Substitutions in a nanobody modelled against a Chryseobacterium DUF6759 protein

The target was a DUF6759 domain-containing protein from Chryseobacterium.

Target sequence: MNPAAQTEREYQALIKTYKPETTDVLNSLLNDSSNSPNVSVSVENKSNCNMVLTISGNNYFKKIPIAANKTGSAMVPKNQNYNLSGMLCNSVYQKTKYIAGSFSIKLSN

Starting nanobody, numbered sequentially along the chain: QVQLQESGGGLVQPGGSLRLSCAASGTISSFSYLGWYRQAPGKERELVASIGSFNITNYAESVEGRFTISRDNVKNTLYLQMNSLKPEDTAMYYCRDLERDSWGQGTQVTVSS

Predicted complex (target, then binder):
Amino acid sequence: MNPAAQTEREYQALIKTYKPETTDVLNSLLNDSSNSPNVSVSVENKSNCNMVLTISGNNYFKKIPIAANKTGSAMVPKNQNYNLSGMLCNSVYQKTKYIAGSFSIKLSN
Amino acid sequence: QVQLQESGGGLVQPGGSLRLSCAASGTISSFSYLGWYRQAPGKERELVASIGSFNITNYAESVEGRFTISRDNVKNTLYLQMNSLKPEDTAMYYCRDLERDSWGQGTQVTVSS
């Protein structure tokens, strides 16, 4: 099974139980809370394939299903390094990022 | 649920090598996200290395180039090859399934002359 097909299978399984954090992210962006321990991460999937984005830190792990041409987001504890990884169709994406404030990124292959 | 058991720790001289193993009782797959953590006395547990979907790996800066994480999904086993060991690598090493938040019991690595 090729990487895109394996990813689609994982995506379909994950969306059955996934609880979006959209409200929490929106509240964070709309409120002036410099003392919040968490910040938002938003990732736009600019591909025609569904993807599963993994965000991992020292004490944080989350898989986010992101449909083709859509944006996924999550709240993460601030002031630590994160590894963001996943398959963008048949291409590997990985980035290590120190996140101290709200962060967004667009992924294209 | 996955149960995890580490082995392969021990006493080794600086510059030496050890290979840690982590046996999983449940099936691990290409989608599993697994890692090795360590905890030295008086310090917080820290990530050493992780391996995720499609064998995408990540390493702590302090071990990059010296340690290699790998897995065998047929044997349901996670490995950590530790080369060029230093006294500061002395710690209890834990295997973790990050998605299920499952931990092994740990195996001690001591690097001392």

All structures and effects described here were computed by structure prediction, and no binding was measured.

Design 1 combined F54W and I56T in the nanobody's CDR2 with E99L in CDR3, and its predicted effect was strongly negative. In the starting design, F54 lay against target P3, Q6 and M87, I56 against target V92 and Q94, and E99 formed a salt bridge with target K63. The variant could not be placed reliably, so added bulk, lost hydrophobic surface and lost charge were all possible causes.

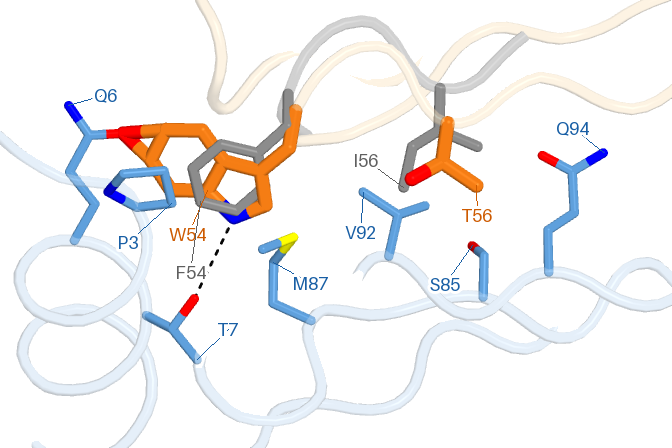
F54W and I56T near target P3, Q6, M87, V92 and Q94, with old side chains gray, new ones orange and target residues blue. The close-ups each come from a single predicted structure, whose polar contacts are dashed; the text counts only contacts that most of the models share.

Design 2 carried F31L in CDR1 with T57G and N58G in CDR2, and left predicted affinity essentially unchanged. F31 had rested on target Q6 and E10, with a backbone hydrogen bond to target K63, whereas L31 made no stable contact. The glycines only grazed the target, giving up a backbone hydrogen bond to its Q94 and packing on its N83. New hydrogen bonds from binder Y33 and Y37 may have compensated. The starting design remained the incumbent.

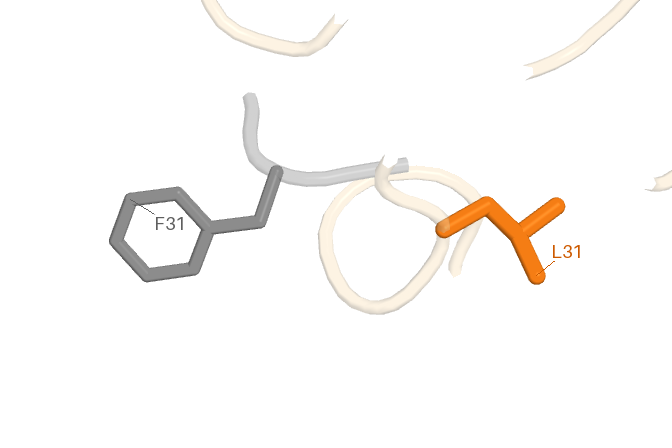
F31L, with the old binder superimposed on the new pose and no target residue close enough to draw.

Design 3, Y33L in CDR1, was a poorer predicted binder. Y33 had covered target T54, S56 and F61 and hydrogen-bonded to S56. Leucine has neither the flat ring nor the hydroxyl, one or both of which this strand surface probably needs, although the variant gave no dependable pose to examine.

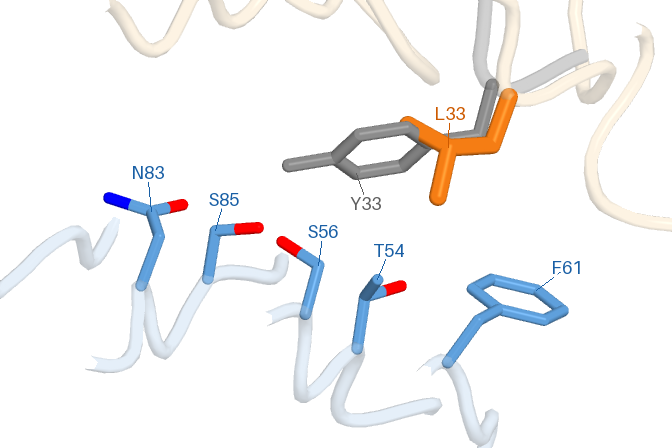
Y33L beside target T54, S56, F61, N83 and S85.

The substitutions in design 4, S30Q, F31W and E99K, were expected to reduce affinity sharply. S30 had only brushed target Q6, and F31 had lain on the same helix. No reliable pose emerged. Repulsion between the new lysine and target K63 was plausible, but could not be separated from the enlargement of the CDR1 side chains.

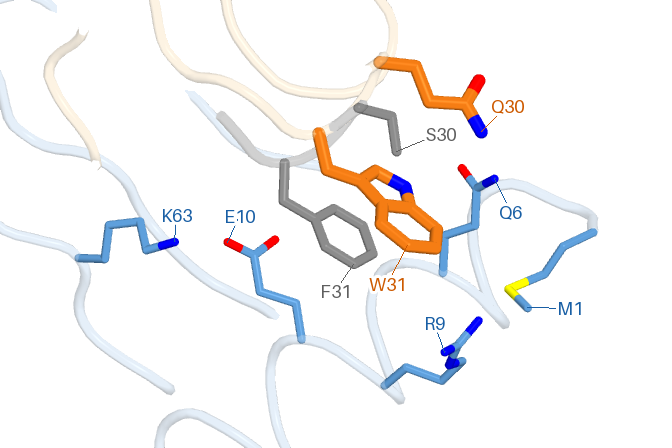
F31W and S30Q near target Q6, R9, E10 and K63.

Design 5, S32T, was predicted to be neutral and was not kept. Neither side chain at this CDR1 position held a contact with the target, which may explain why the extra methyl group mattered little.

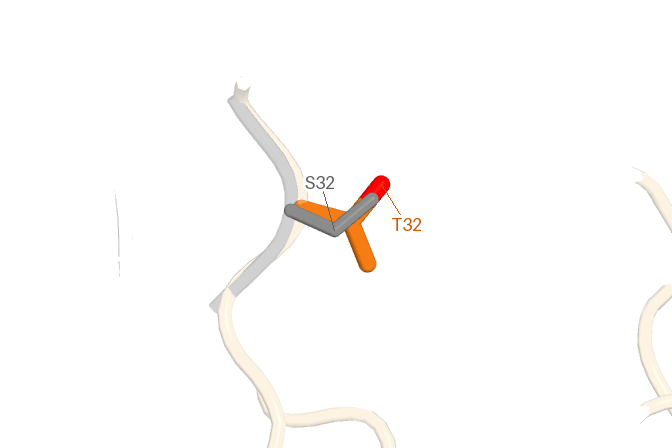
S32T, with no target residue close enough to draw.

For design 6, F54M, the predicted effect was positive. Methionine met the same target residues as phenylalanine, P3, Q6 and M87, and its flexible nonpolar chain may have settled more easily between helix and strand. Binder S53 gained a hydrogen bond to target E10 and binder F31 reached target R9, while binder I56 lost its packing on target Q94. This design became the incumbent.

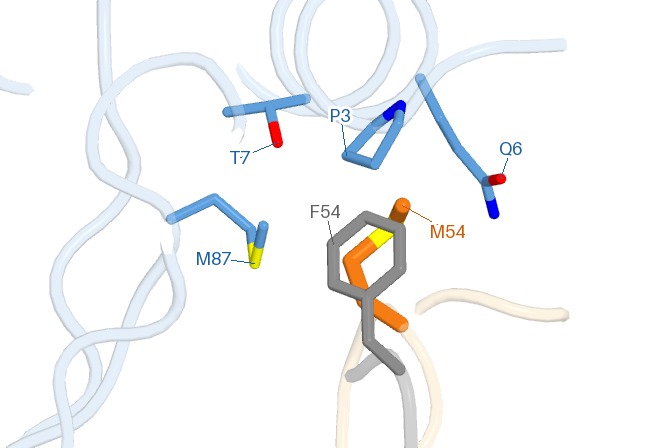
F54M among target P3, Q6, T7 and M87.

Design 7 introduced E99D and was a better predicted binder. Aspartate retained the salt bridge to target K63 and the packing on target F61, though it no longer packed against the lysine itself. The shorter acid may have held the charge pair with less side-chain freedom to lose. E99D was carried forward.

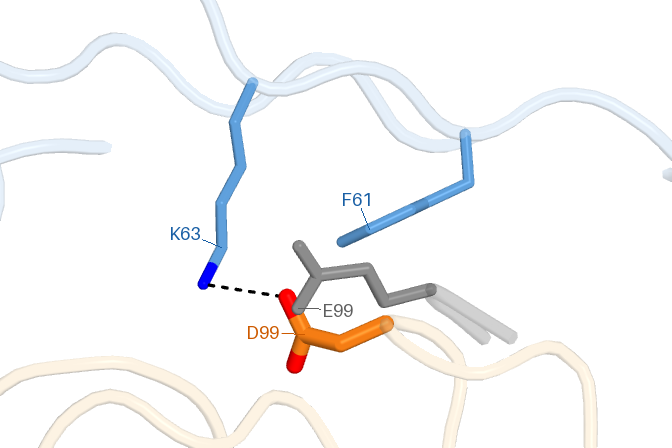
E99D next to target F61 and K63.

Design 8, F31M, was expected to reduce affinity greatly relative to the new incumbent. The side chain shifted from target R9 and E10 to Q6 and E10, and the backbone hydrogen bond to target K63 survived. These modest changes did not account for the size of the loss.

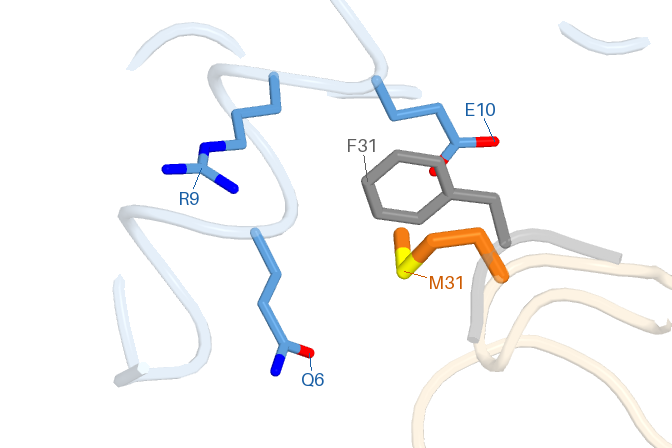
F31M beside target Q6, R9 and E10.

N58T, in design 9, had a large negative predicted effect. Threonine packed on target N83 just as asparagine had. Its branched side chain may have suited this CDR2 position less well, but the contacts offered no clear explanation.

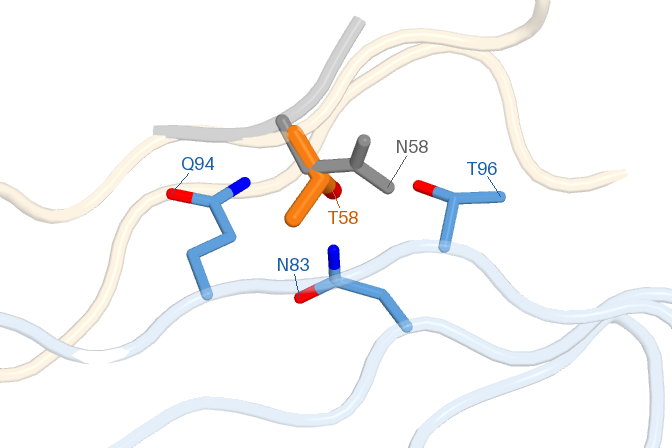
N58T near target N83, Q94 and T96.

Design 10 combined F31T, N58Y and L98M, which together were expected to enhance affinity. T31 lay on target Q6 and E10 instead of R9 and E10, and kept the backbone bond to target K63. Y58 presented a broader side chain to target N83, and M98 in CDR3 took over leucine's nonpolar contact with target F61. Binder Y33 gained packing on target K63 and a hydrogen bond to target S85, and binder S30 bonded to target Q6, while the S53 bond to target E10 disappeared. No single substitution could be credited, and all three entered the incumbent.

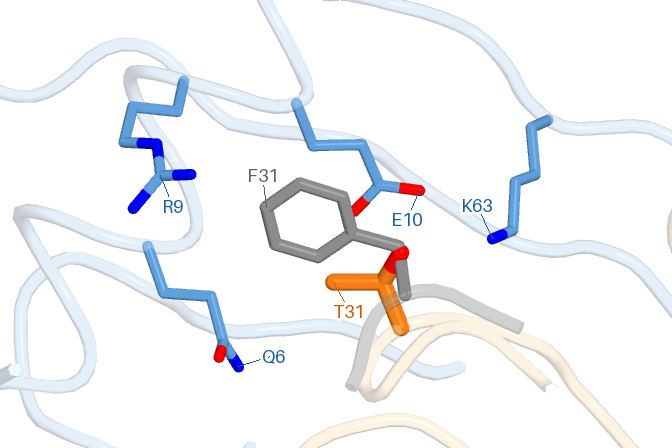
F31T near target Q6, R9, E10 and K63.

With T31M, M54F and N55G, design 11 was a better predicted binder and replaced the incumbent. Positions 31 and 54 kept their target partners, position 55 remained out of contact, and binder S30 lost its bond to target Q6. Glycine may have eased the CDR2 turn, but its effect was not isolated. M31 had been unfavorable in design 8 and M54 favorable in design 6, so either these preferences depended on the surrounding residues or N55G outweighed them.

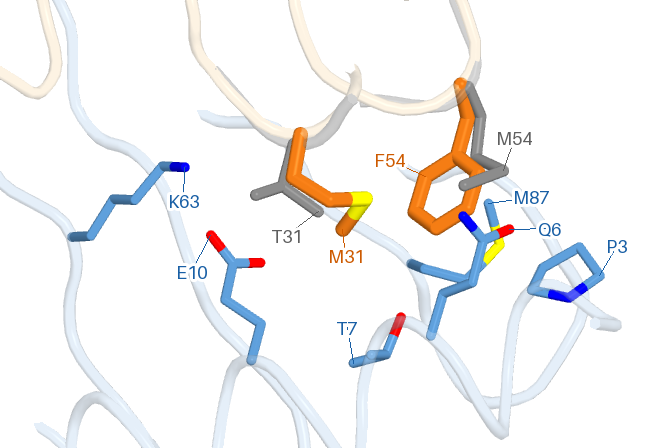
M54F and T31M near target P3, Q6, T7, E10, K63 and M87.

Design 12, comprising M31Y, I56S and T57S, was a much poorer predicted binder. Y31 preserved the contacts of methionine. However, I56 had spanned target S85, G86, V92 and Q94, and S56 reached only Q94, while binder S57 lost the backbone hydrogen bond to that residue. Weaker coverage of the target strands was a likely cause, though the substitutions were not tested apart.

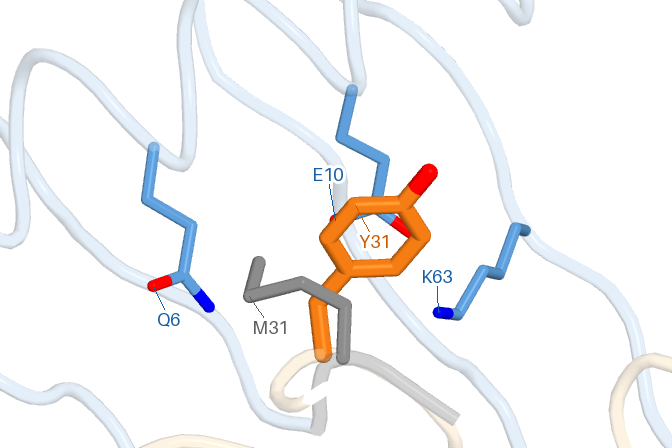
M31Y beside target Q6, E10 and K63.

In design 13, M31F, Y58F and M98F had a strongly negative predicted effect. F31 kept target E10 but lost Q6, F58 extended from target N83 to S85 and Q94, and F98 stayed on target F61. Binder Y33 lost its contacts with target K63 and S85, and framework L47 left target G57. The new rings may have disturbed the fit of their neighbors.

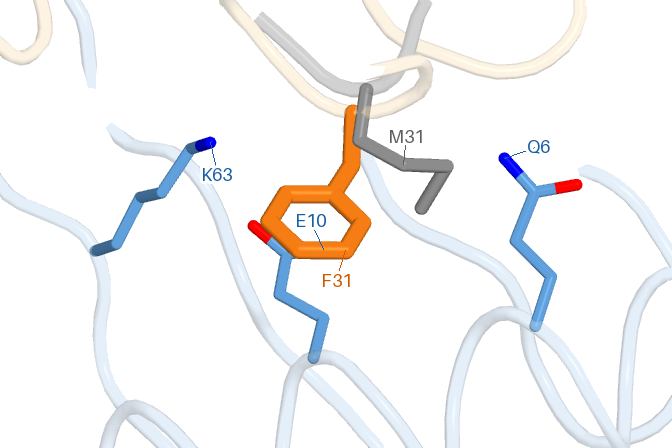
M31F near target Q6, E10 and K63.

Design 14 joined M31F and Y58F with L34M, and was expected to reduce affinity substantially. F31 added target R9 to the contacts of M31, F58 remained on target N83, and CDR1 position 34 stayed off the interface. Only the packing of binder I56 on target Q94 was lost, which explained little. The shared outcome with design 13 cast suspicion on M31F, Y58F or both.

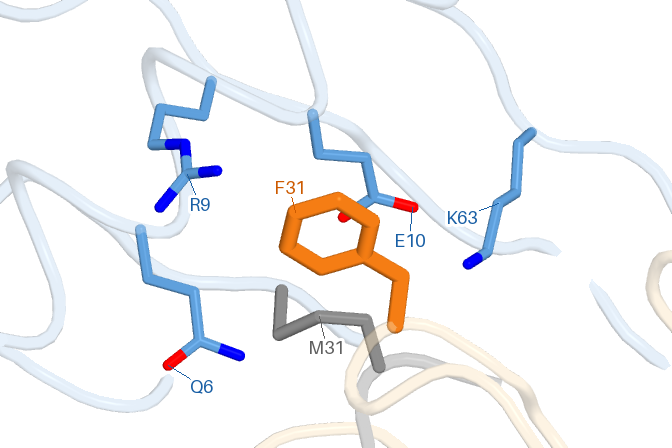
M31F beside target Q6, R9, E10 and K63.

Design 15, D99P, was a far poorer predicted binder. Proline still touched target F61 but could not form the salt bridge to target K63, and binder M31 and Y33 also lost their contacts with that lysine. Removing the acid ended an unfavorable approach to target E10, which apparently did not make up for these losses.

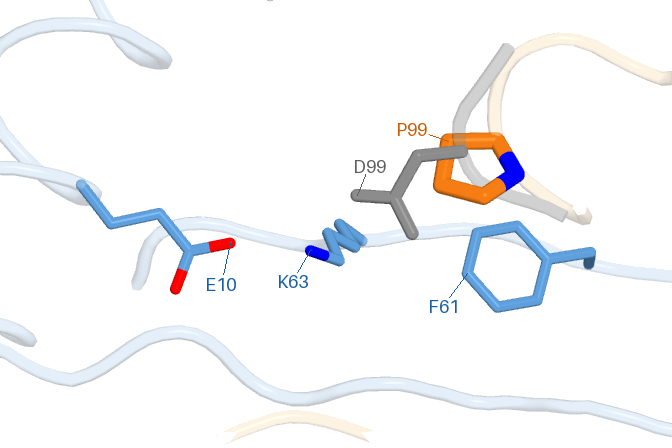
D99P near target E10, F61 and K63.

The predicted effect of design 16, with F54Q, Y58W and R96K, was large and negative. Q54 formed hydrogen bonds to target T7 and the backbone of target P3, but gave up M87. W58 kept target N83, added Q94 and hydrogen-bonded to T96, while K96 in CDR3 lost arginine's marginal contact with target F61. The new polar bonds may have been a poor exchange for nonpolar packing at position 54, although any of the substitutions could have contributed.

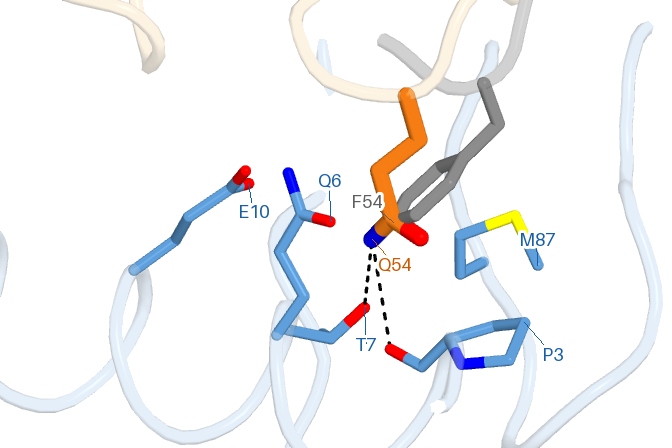
F54Q among target P3, Q6, T7, E10 and M87.

Design 17, D99S, was expected to reduce affinity markedly. Serine scarcely reached target F61 and K63, and the salt bridge was gone. Since serine does not constrain the backbone as proline does, the two single substitutions together pointed to the missing charge as a common cause.

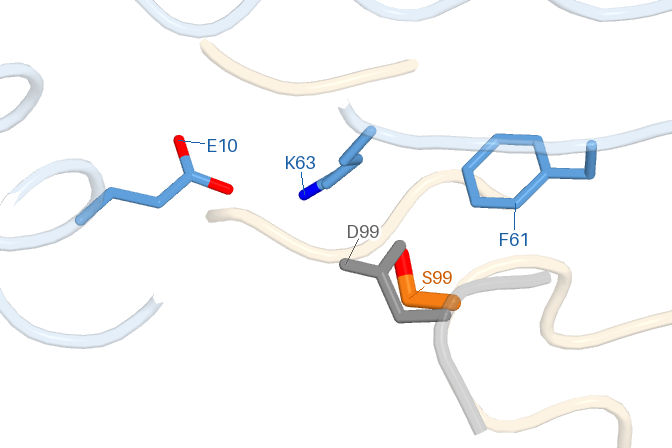
D99S near target E10, F61 and K63.

The best design overall was design 11, a much better predicted binder than the starting nanobody, with a confidently modelled interface. It differed from the start by F31M, N55G, N58Y, L98M and E99D.

Its sequence was: QVQLQESGGGLVQPGGSLRLSCAASGTISSMSYLGWYRQAPGKERELVASIGSFGITYYAESVEGRFTISRDNVKNTLYLQMNSLKPEDTAMYYCRDMDRDSWGQGTQVTVSS

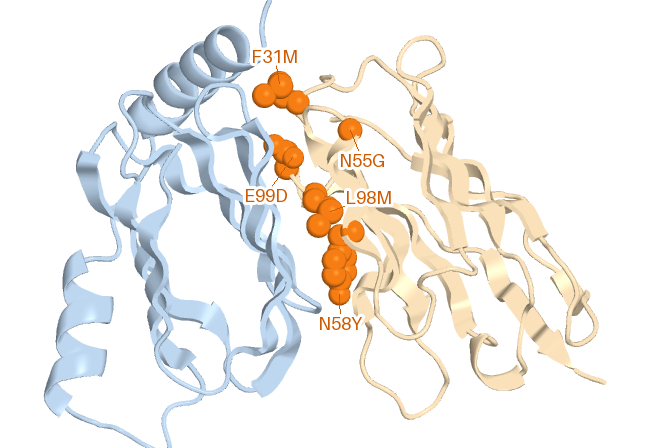
The whole final complex, with the target pale blue, the binder pale orange and side chains that differ from the start as orange spheres.

The predictions favored an acid at binder position 99 to pair with target K63, with aspartate preferred to glutamate. Beside it, they favored Y33 across target T54, F61 and K63, its hydroxyl bonded to S85, and a nonpolar residue at 98 on target F61, methionine in the best design. In CDR2, the favored arrangement had phenylalanine or methionine at 54 against target P3, Q6 and M87, isoleucine at 56 over target V92 and its neighbors, T57 bonded through its backbone to target Q94, and tyrosine at 58 on target N83. Framework L47 added packing on target S56 and G57. Binder position 31 met the target helix at Q6 and E10, but no side chain was consistently preferred there. The models argued against removing the charge at 99, leucine at 33 and threonine at 58, and, less certainly because they came with other substitutions, against polar residues at 54 and 56.